# Nanobody variants against a group 1 truncated hemoglobin

The target is a group 1 truncated hemoglobin from Actinomycetes, a small, helical heme protein.

Target sequence: MASDYERIGGGPAVSAVVDEFYQRLTADDQVSHYFQDVSLPTLKRHQVLMITTILGGPNQYDGRPLDEAHRPLGITEPDYQRVGSHLMSTLQDAGVPDDIQGRVGEALGQVRGSIVTSPS

Starting nanobody: QLQLVESGGGLVQAGGSLRLSCTASGSTRNMGWFRQGPGKEREFVAYIFLRTGGEYYADSVKGRFTISRDNAKNTLYLQMNSLKSEDTAVYYCAAVDRESPSERVWGKGTRVTVSS

The site spans the target's helical residues R7, I8, P12 to R24 and T90 to A94, then the loop from G95 to P97 and the adjoining D98. It mixes small nonpolar side chains with charged ones. Each design below is ranked against the running best, initially the starting nanobody. All structures and binding effects are computed rather than measured, and may be mistaken.

## G54A and V96N

What happens when the binder takes G54A in CDR2 and V96N in CDR3?

The design underperforms badly in silico. G54 only grazes the target's E20, while V96 rests on its G95, and the variant cannot be placed reliably. A polar amide may suit that contact poorly, but neither change is tested alone.

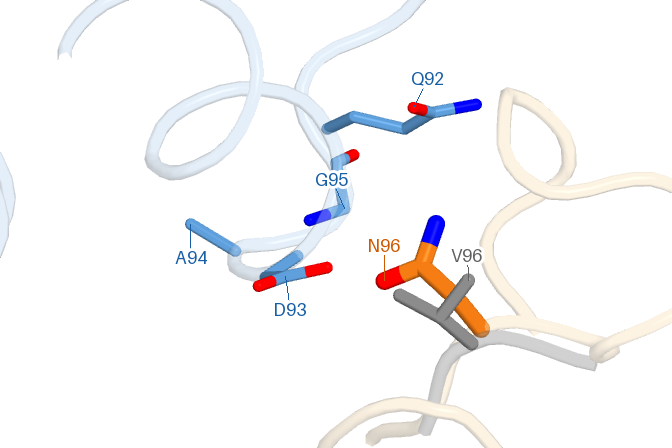
V96N laid onto the earlier pose, with the old side chain gray, the new one orange and target residues Q92 to G95 blue. Only one of the repeated predictions is pictured each time, with dashes for its possible hydrogen bonds; a bond that most other predictions lack is treated as absent in the text.

## F49W

How does F49W, a larger ring in CDR2, fare?

Predicted affinity is much lower. F49 lies against the target's E20, T90, D93 and A94, bridging two helices. Tryptophan yields no dependable pose, perhaps because its double ring is too bulky here.

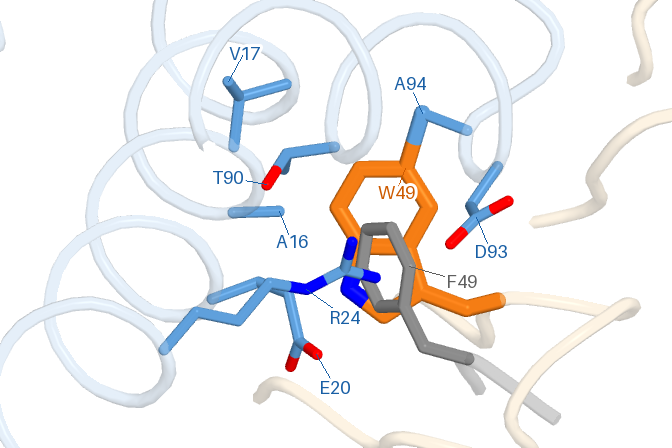
F49W among target residues including E20, T90, D93 and A94.

## Y56I

What does Y56I do, just past CDR2?

It brings a large predicted loss. Y56 covers the target's A16, D19 and E20 and hydrogen-bonds to E20. Isoleucine's contacts are uncertain, but its branched shape may fit awkwardly against the helix.

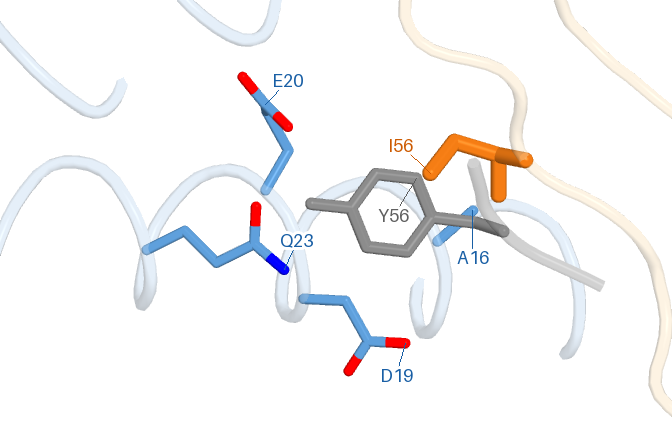
Y56I beside target residues A16, D19, E20 and Q23.

## Y56G

What if Y56G removes that side chain altogether?

Predicted affinity is about unchanged, and the running best stays. Glycine only brushes the target's A16, and binder R104 loses its bond to the A94 backbone. New contacts may compensate: binder R29 forms a salt bridge with target D98, while binder N30 and F44 meet target G95 and G9. Losing the ring therefore cannot alone explain the isoleucine result.

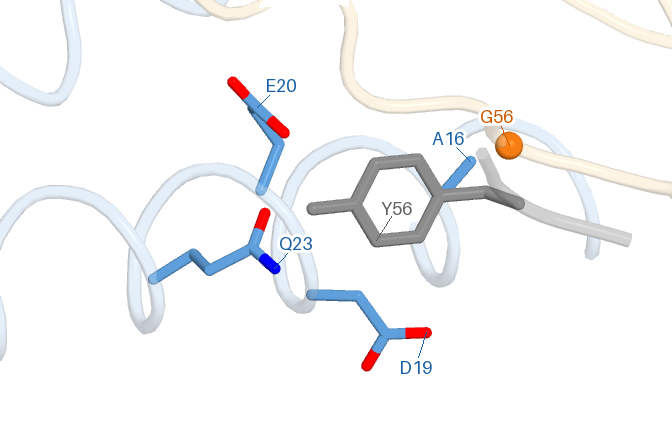
Y56G beside target residues A16, D19, E20 and Q23.

## R51Y

How does R51Y in CDR2 compare?

It is expected to be a weaker binder. R51 sits near the target's like-charged R24, but also hydrogen-bonds to its S89 and forms a salt bridge with its D93. Tyrosine leaves the pose uncertain; the lost bridge may outweigh any relief from repulsion.

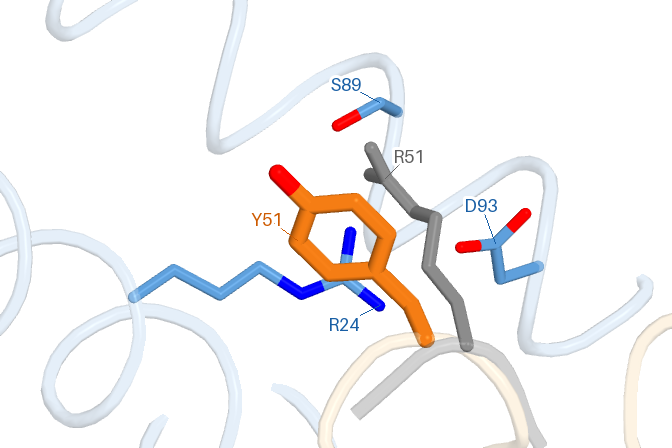
R51Y with target residues R24, S89 and D93.

## F49S and R51L

What comes of pairing F49S with R51L?

A large predicted loss follows, with no reliable placement. Serine is too small to cover the target as F49 does, and leucine has no charge to pair with target D93. Either change could be responsible.

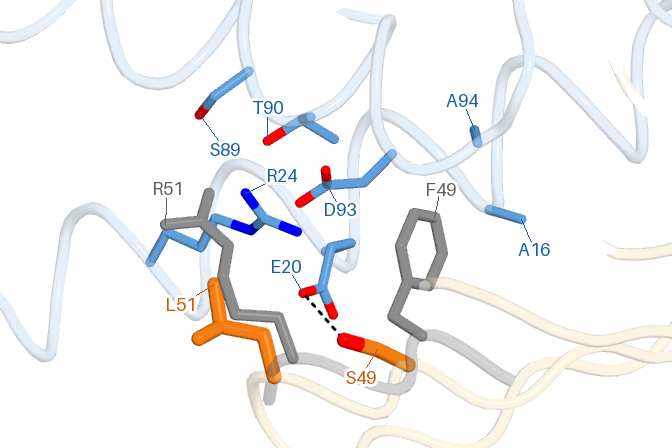
F49S and R51L near target residues including E20, R24, D93 and A94.

## T52E

What is the effect of T52E, an acid in CDR2?

Predicted affinity is far lower. T52 hydrogen-bonds to the target's E20 and nestles against E20 and R24. Glutamate's position is unresolved, though its length and repulsion from E20 are plausible problems.

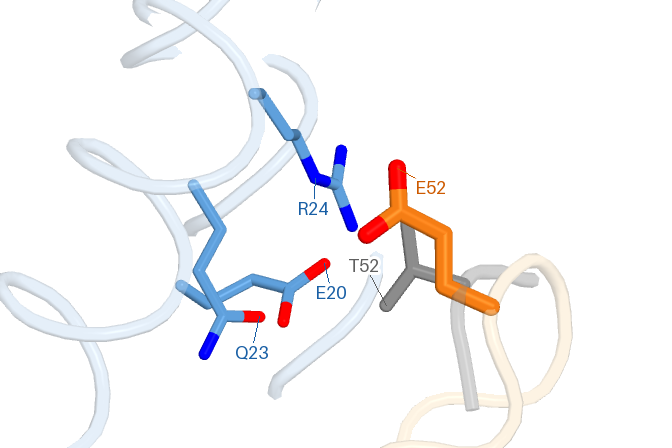
T52E with target residues E20, Q23 and R24.

## R104Y

How does the binder respond to R104Y in CDR3?

It underperforms by a wide margin in silico. R104 leans on the target's I8 and hydrogen-bonds to the backbone of I8 and A94. Tyrosine gives no trustworthy pose, and its single hydroxyl probably cannot replace arginine's several donors.

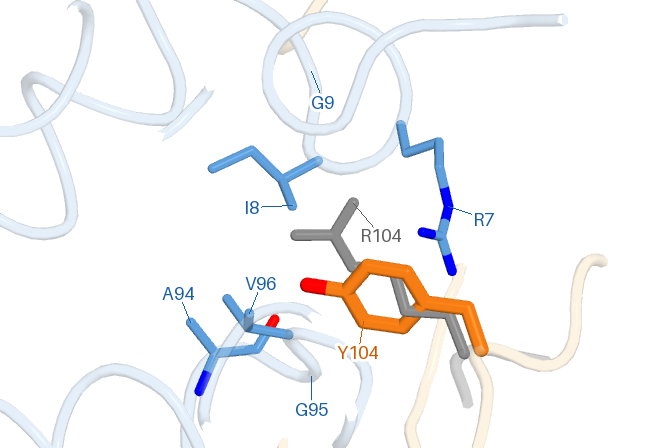
R104Y laid onto the earlier pose, near target residues including R7, I8 and A94.

## R29Y

Where does R29Y in CDR1 rank?

It is expected to be a much weaker binder. R29 lies along the target's Q92 and hydrogen-bonds to it. A rigid ring may be unable to imitate that flexible reach, though the variant's pose is too uncertain to tell.

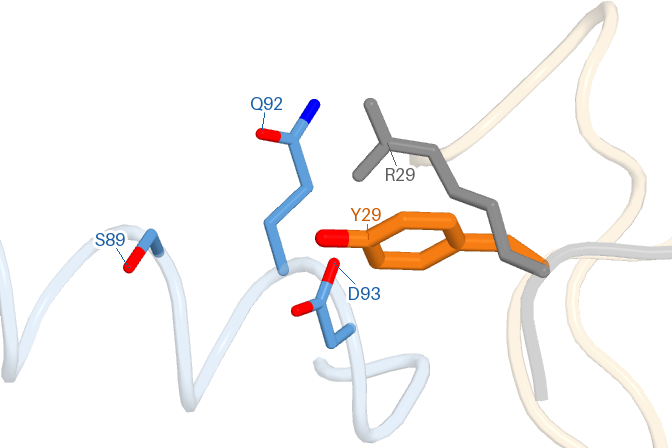
R29Y laid onto the earlier pose, with target residues S89, Q92 and D93.

## S102R

What does S102R, a positive charge in CDR3, bring?

It brings a predicted gain and becomes the running best. Serine skims the target's P97 and D98; arginine skims G95 through D98. Binder P101 now meets target Q92, while binder F49 loses target T90. Attraction to D98 may help, but no salt bridge appears, and the contacts do not clearly explain the gain.

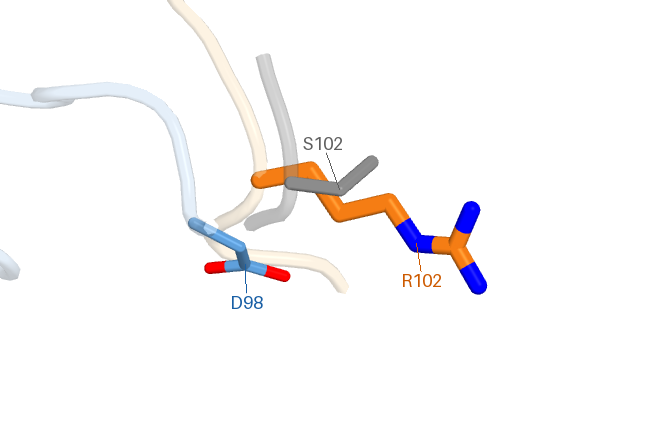
S102R beside target residue D98.

## T52K and Y56R

With R102 in place, how do T52K and Y56R fare?

Predicted affinity is much lower. In the running best, T52 and Y56 both hydrogen-bond to the target's E20, and Y56 also reaches its Q23. Despite nearby acids, the two positive side chains yield no settled pose. Repulsion from target R24 or lost packing could contribute.

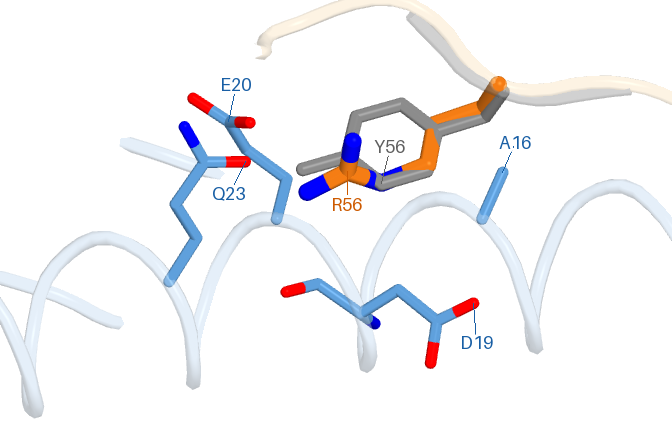
Y56R laid onto the earlier pose, with target residues A16, D19, E20 and Q23.

## R104P

What happens with R104P?

The predicted loss is large, and the pose is doubtful. Proline cannot donate the hydrogen bonds that arginine makes to the target backbone at I8 and A94, and it may also distort CDR3.

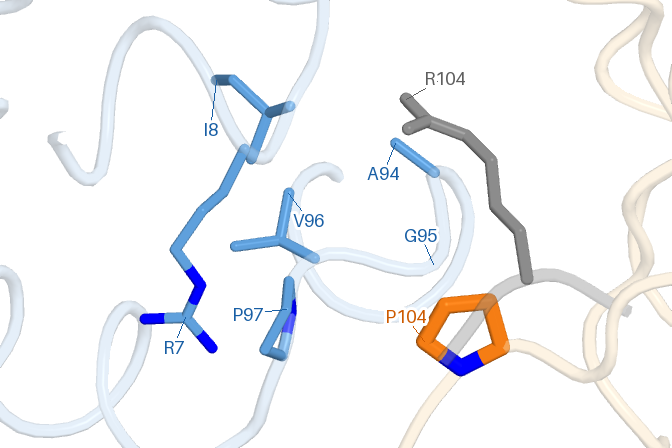
R104P near target residues including I8, A94 and G95.

## R51F

How does R51F compare with the running best?

It underperforms heavily in silico and cannot be positioned reliably. Phenylalanine offers neither arginine's hydrogen bond to target S89 nor its salt bridge to D93. As with tyrosine and leucine, the missing charge is a plausible cause.

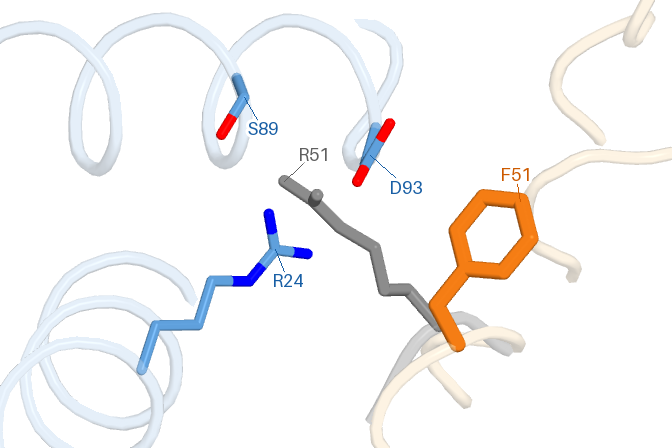
R51F with target residues R24, S89 and D93.

## Y56G with R102 present

What does Y56G do in this background?

Here predicted affinity is lower. Tyrosine's packing and bonds to the target's E20 and Q23 are removed, and no convincing pose emerges. Since the same change is neutral in the starting nanobody, its effect seems to depend on the rest of the binder.

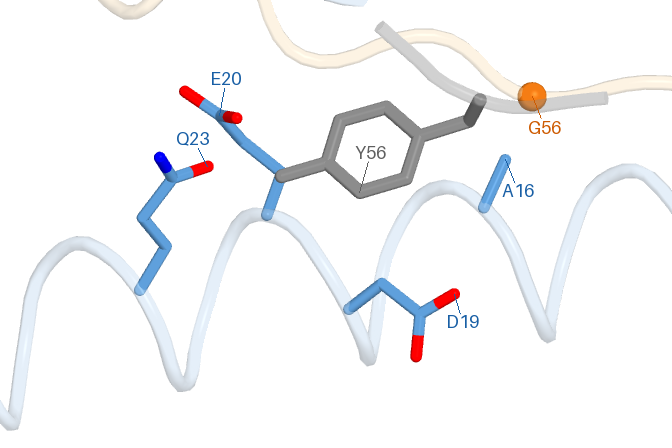
Y56G near target residues A16, D19, E20 and Q23.

## F49Y and Y56L

What about F49Y together with Y56L?

This is expected to be a far weaker binder, with uncertain contacts. F49Y adds a hydroxyl to the ring lying against target E20, D93 and A94, while Y56L removes the one available to E20 and Q23. Their effects cannot be separated.

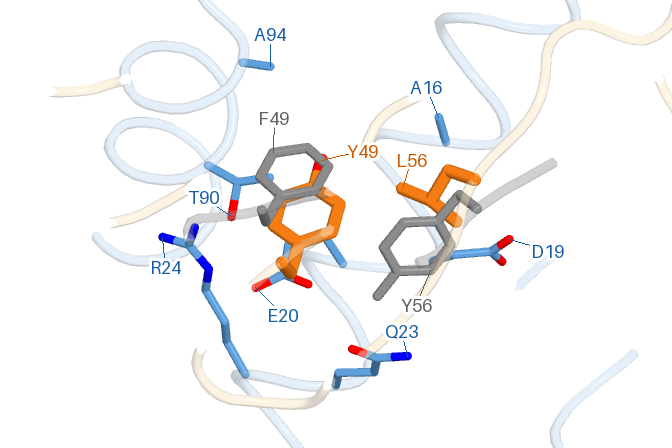
F49Y and Y56L near target residues including A16, E20, Q23 and A94.

## N30T and V96L

How do N30T in CDR1 and V96L in CDR3 perform together?

They underperform in silico. T30 keeps asparagine's hydrogen bond to the target's D93 backbone and adds packing there, and L96 rests on target G95 as valine does. However, binder P101 and E103 lose their packing against target Q92 and P97, suggesting that one or both changes nudge CDR3.

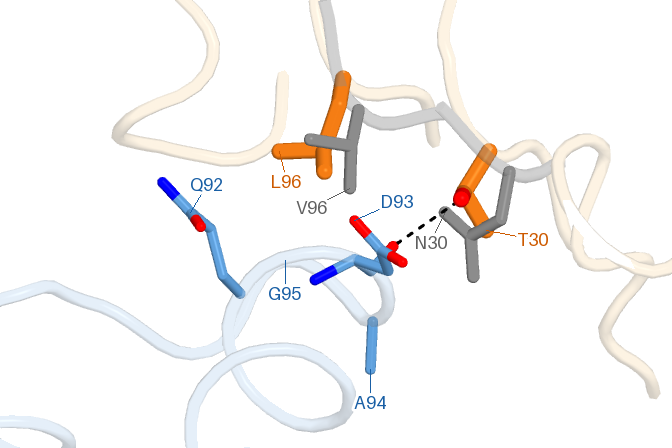
N30T and V96L with target residues Q92 to G95.

## T52M and R104L

What follows from two nonpolar changes, T52M and R104L?

The result is a large predicted loss, without a credible pose. Neither side chain can reproduce the old hydrogen bonds, from T52 to target E20 and from R104 to the target backbone, so either change may contribute.

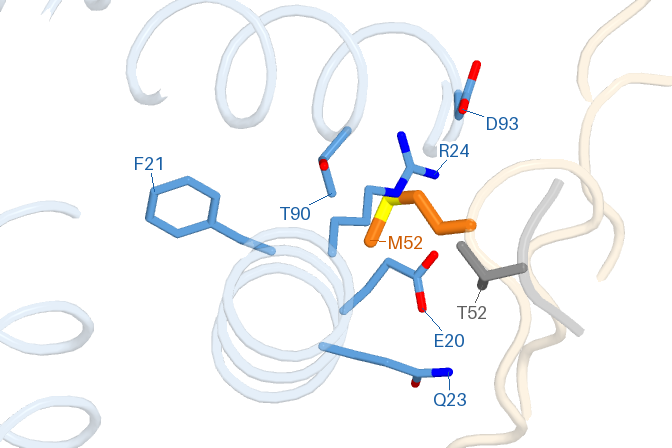
T52M laid onto the earlier pose, near target residues including E20, Q23 and R24.

## N30S and R102S

What happens when N30S accompanies R102S, a return to the starting serine?

The design strongly outperforms the running best in silico and replaces it. S30 keeps the bond to the target's D93 backbone, and position 102 still only skims the target. Binder R29 gains a hydrogen bond to target Q92, and binder V96 gains packing against target A94. The smaller S30 may let its neighbors settle closer.

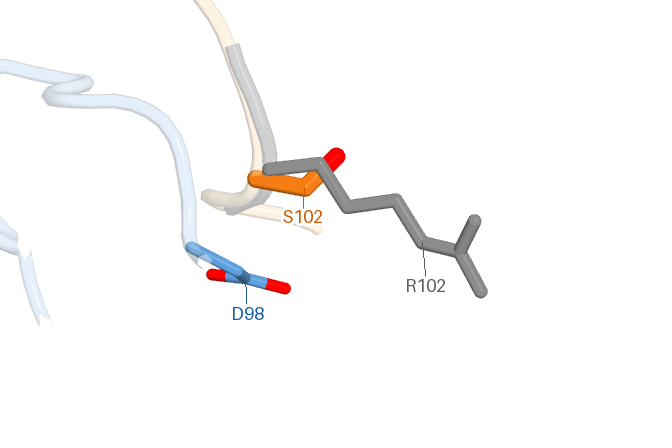
R102S beside target residue D98.

## What this target wants from a binder

That last design ranks best overall: QLQLVESGGGLVQAGGSLRLSCTASGSTRSMGWFRQGPGKEREFVAYIFLRTGGEYYADSVKGRFTISRDNAKNTLYLQMNSLKSEDTAVYYCAAVDRESPSERVWGKGTRVTVSS

It differs from the start only by N30S, so that change accounts for its much higher predicted affinity relative to the start. The modelled interface is moderately confident.

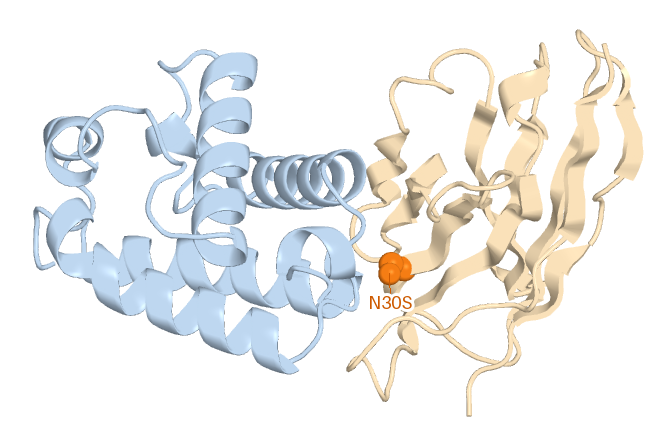
The whole final complex, with the target pale blue, the binder pale orange and the N30S side chain as orange spheres.

The predictions favor aromatic packing on the helices: binder F44 on target P12, A13 and A16, binder F49 on target E20, D93 and A94, and binder Y56 along target A16, D19 and E20. F44 is never varied, and Y56 is dispensable in one background, though no replacement improves on it.

Around those rings, they favor well-placed hydrogen-bond donors. On the binder, a small S30 suits the target's D93 backbone, and T52 suits its E20. The binder's arginines R29, R51 and R104 engage the target's Q92, D93 and I8 backbone, respectively, while a compact, nonpolar V96 covers the target's A94 and G95.

The predictions disfavor replacing those arginines with aromatic rings, or putting proline at 104, tryptophan at 49, glutamate at 52 or isoleucine at 56. Changes seen only in losing pairs deserve caution, but cannot be judged individually.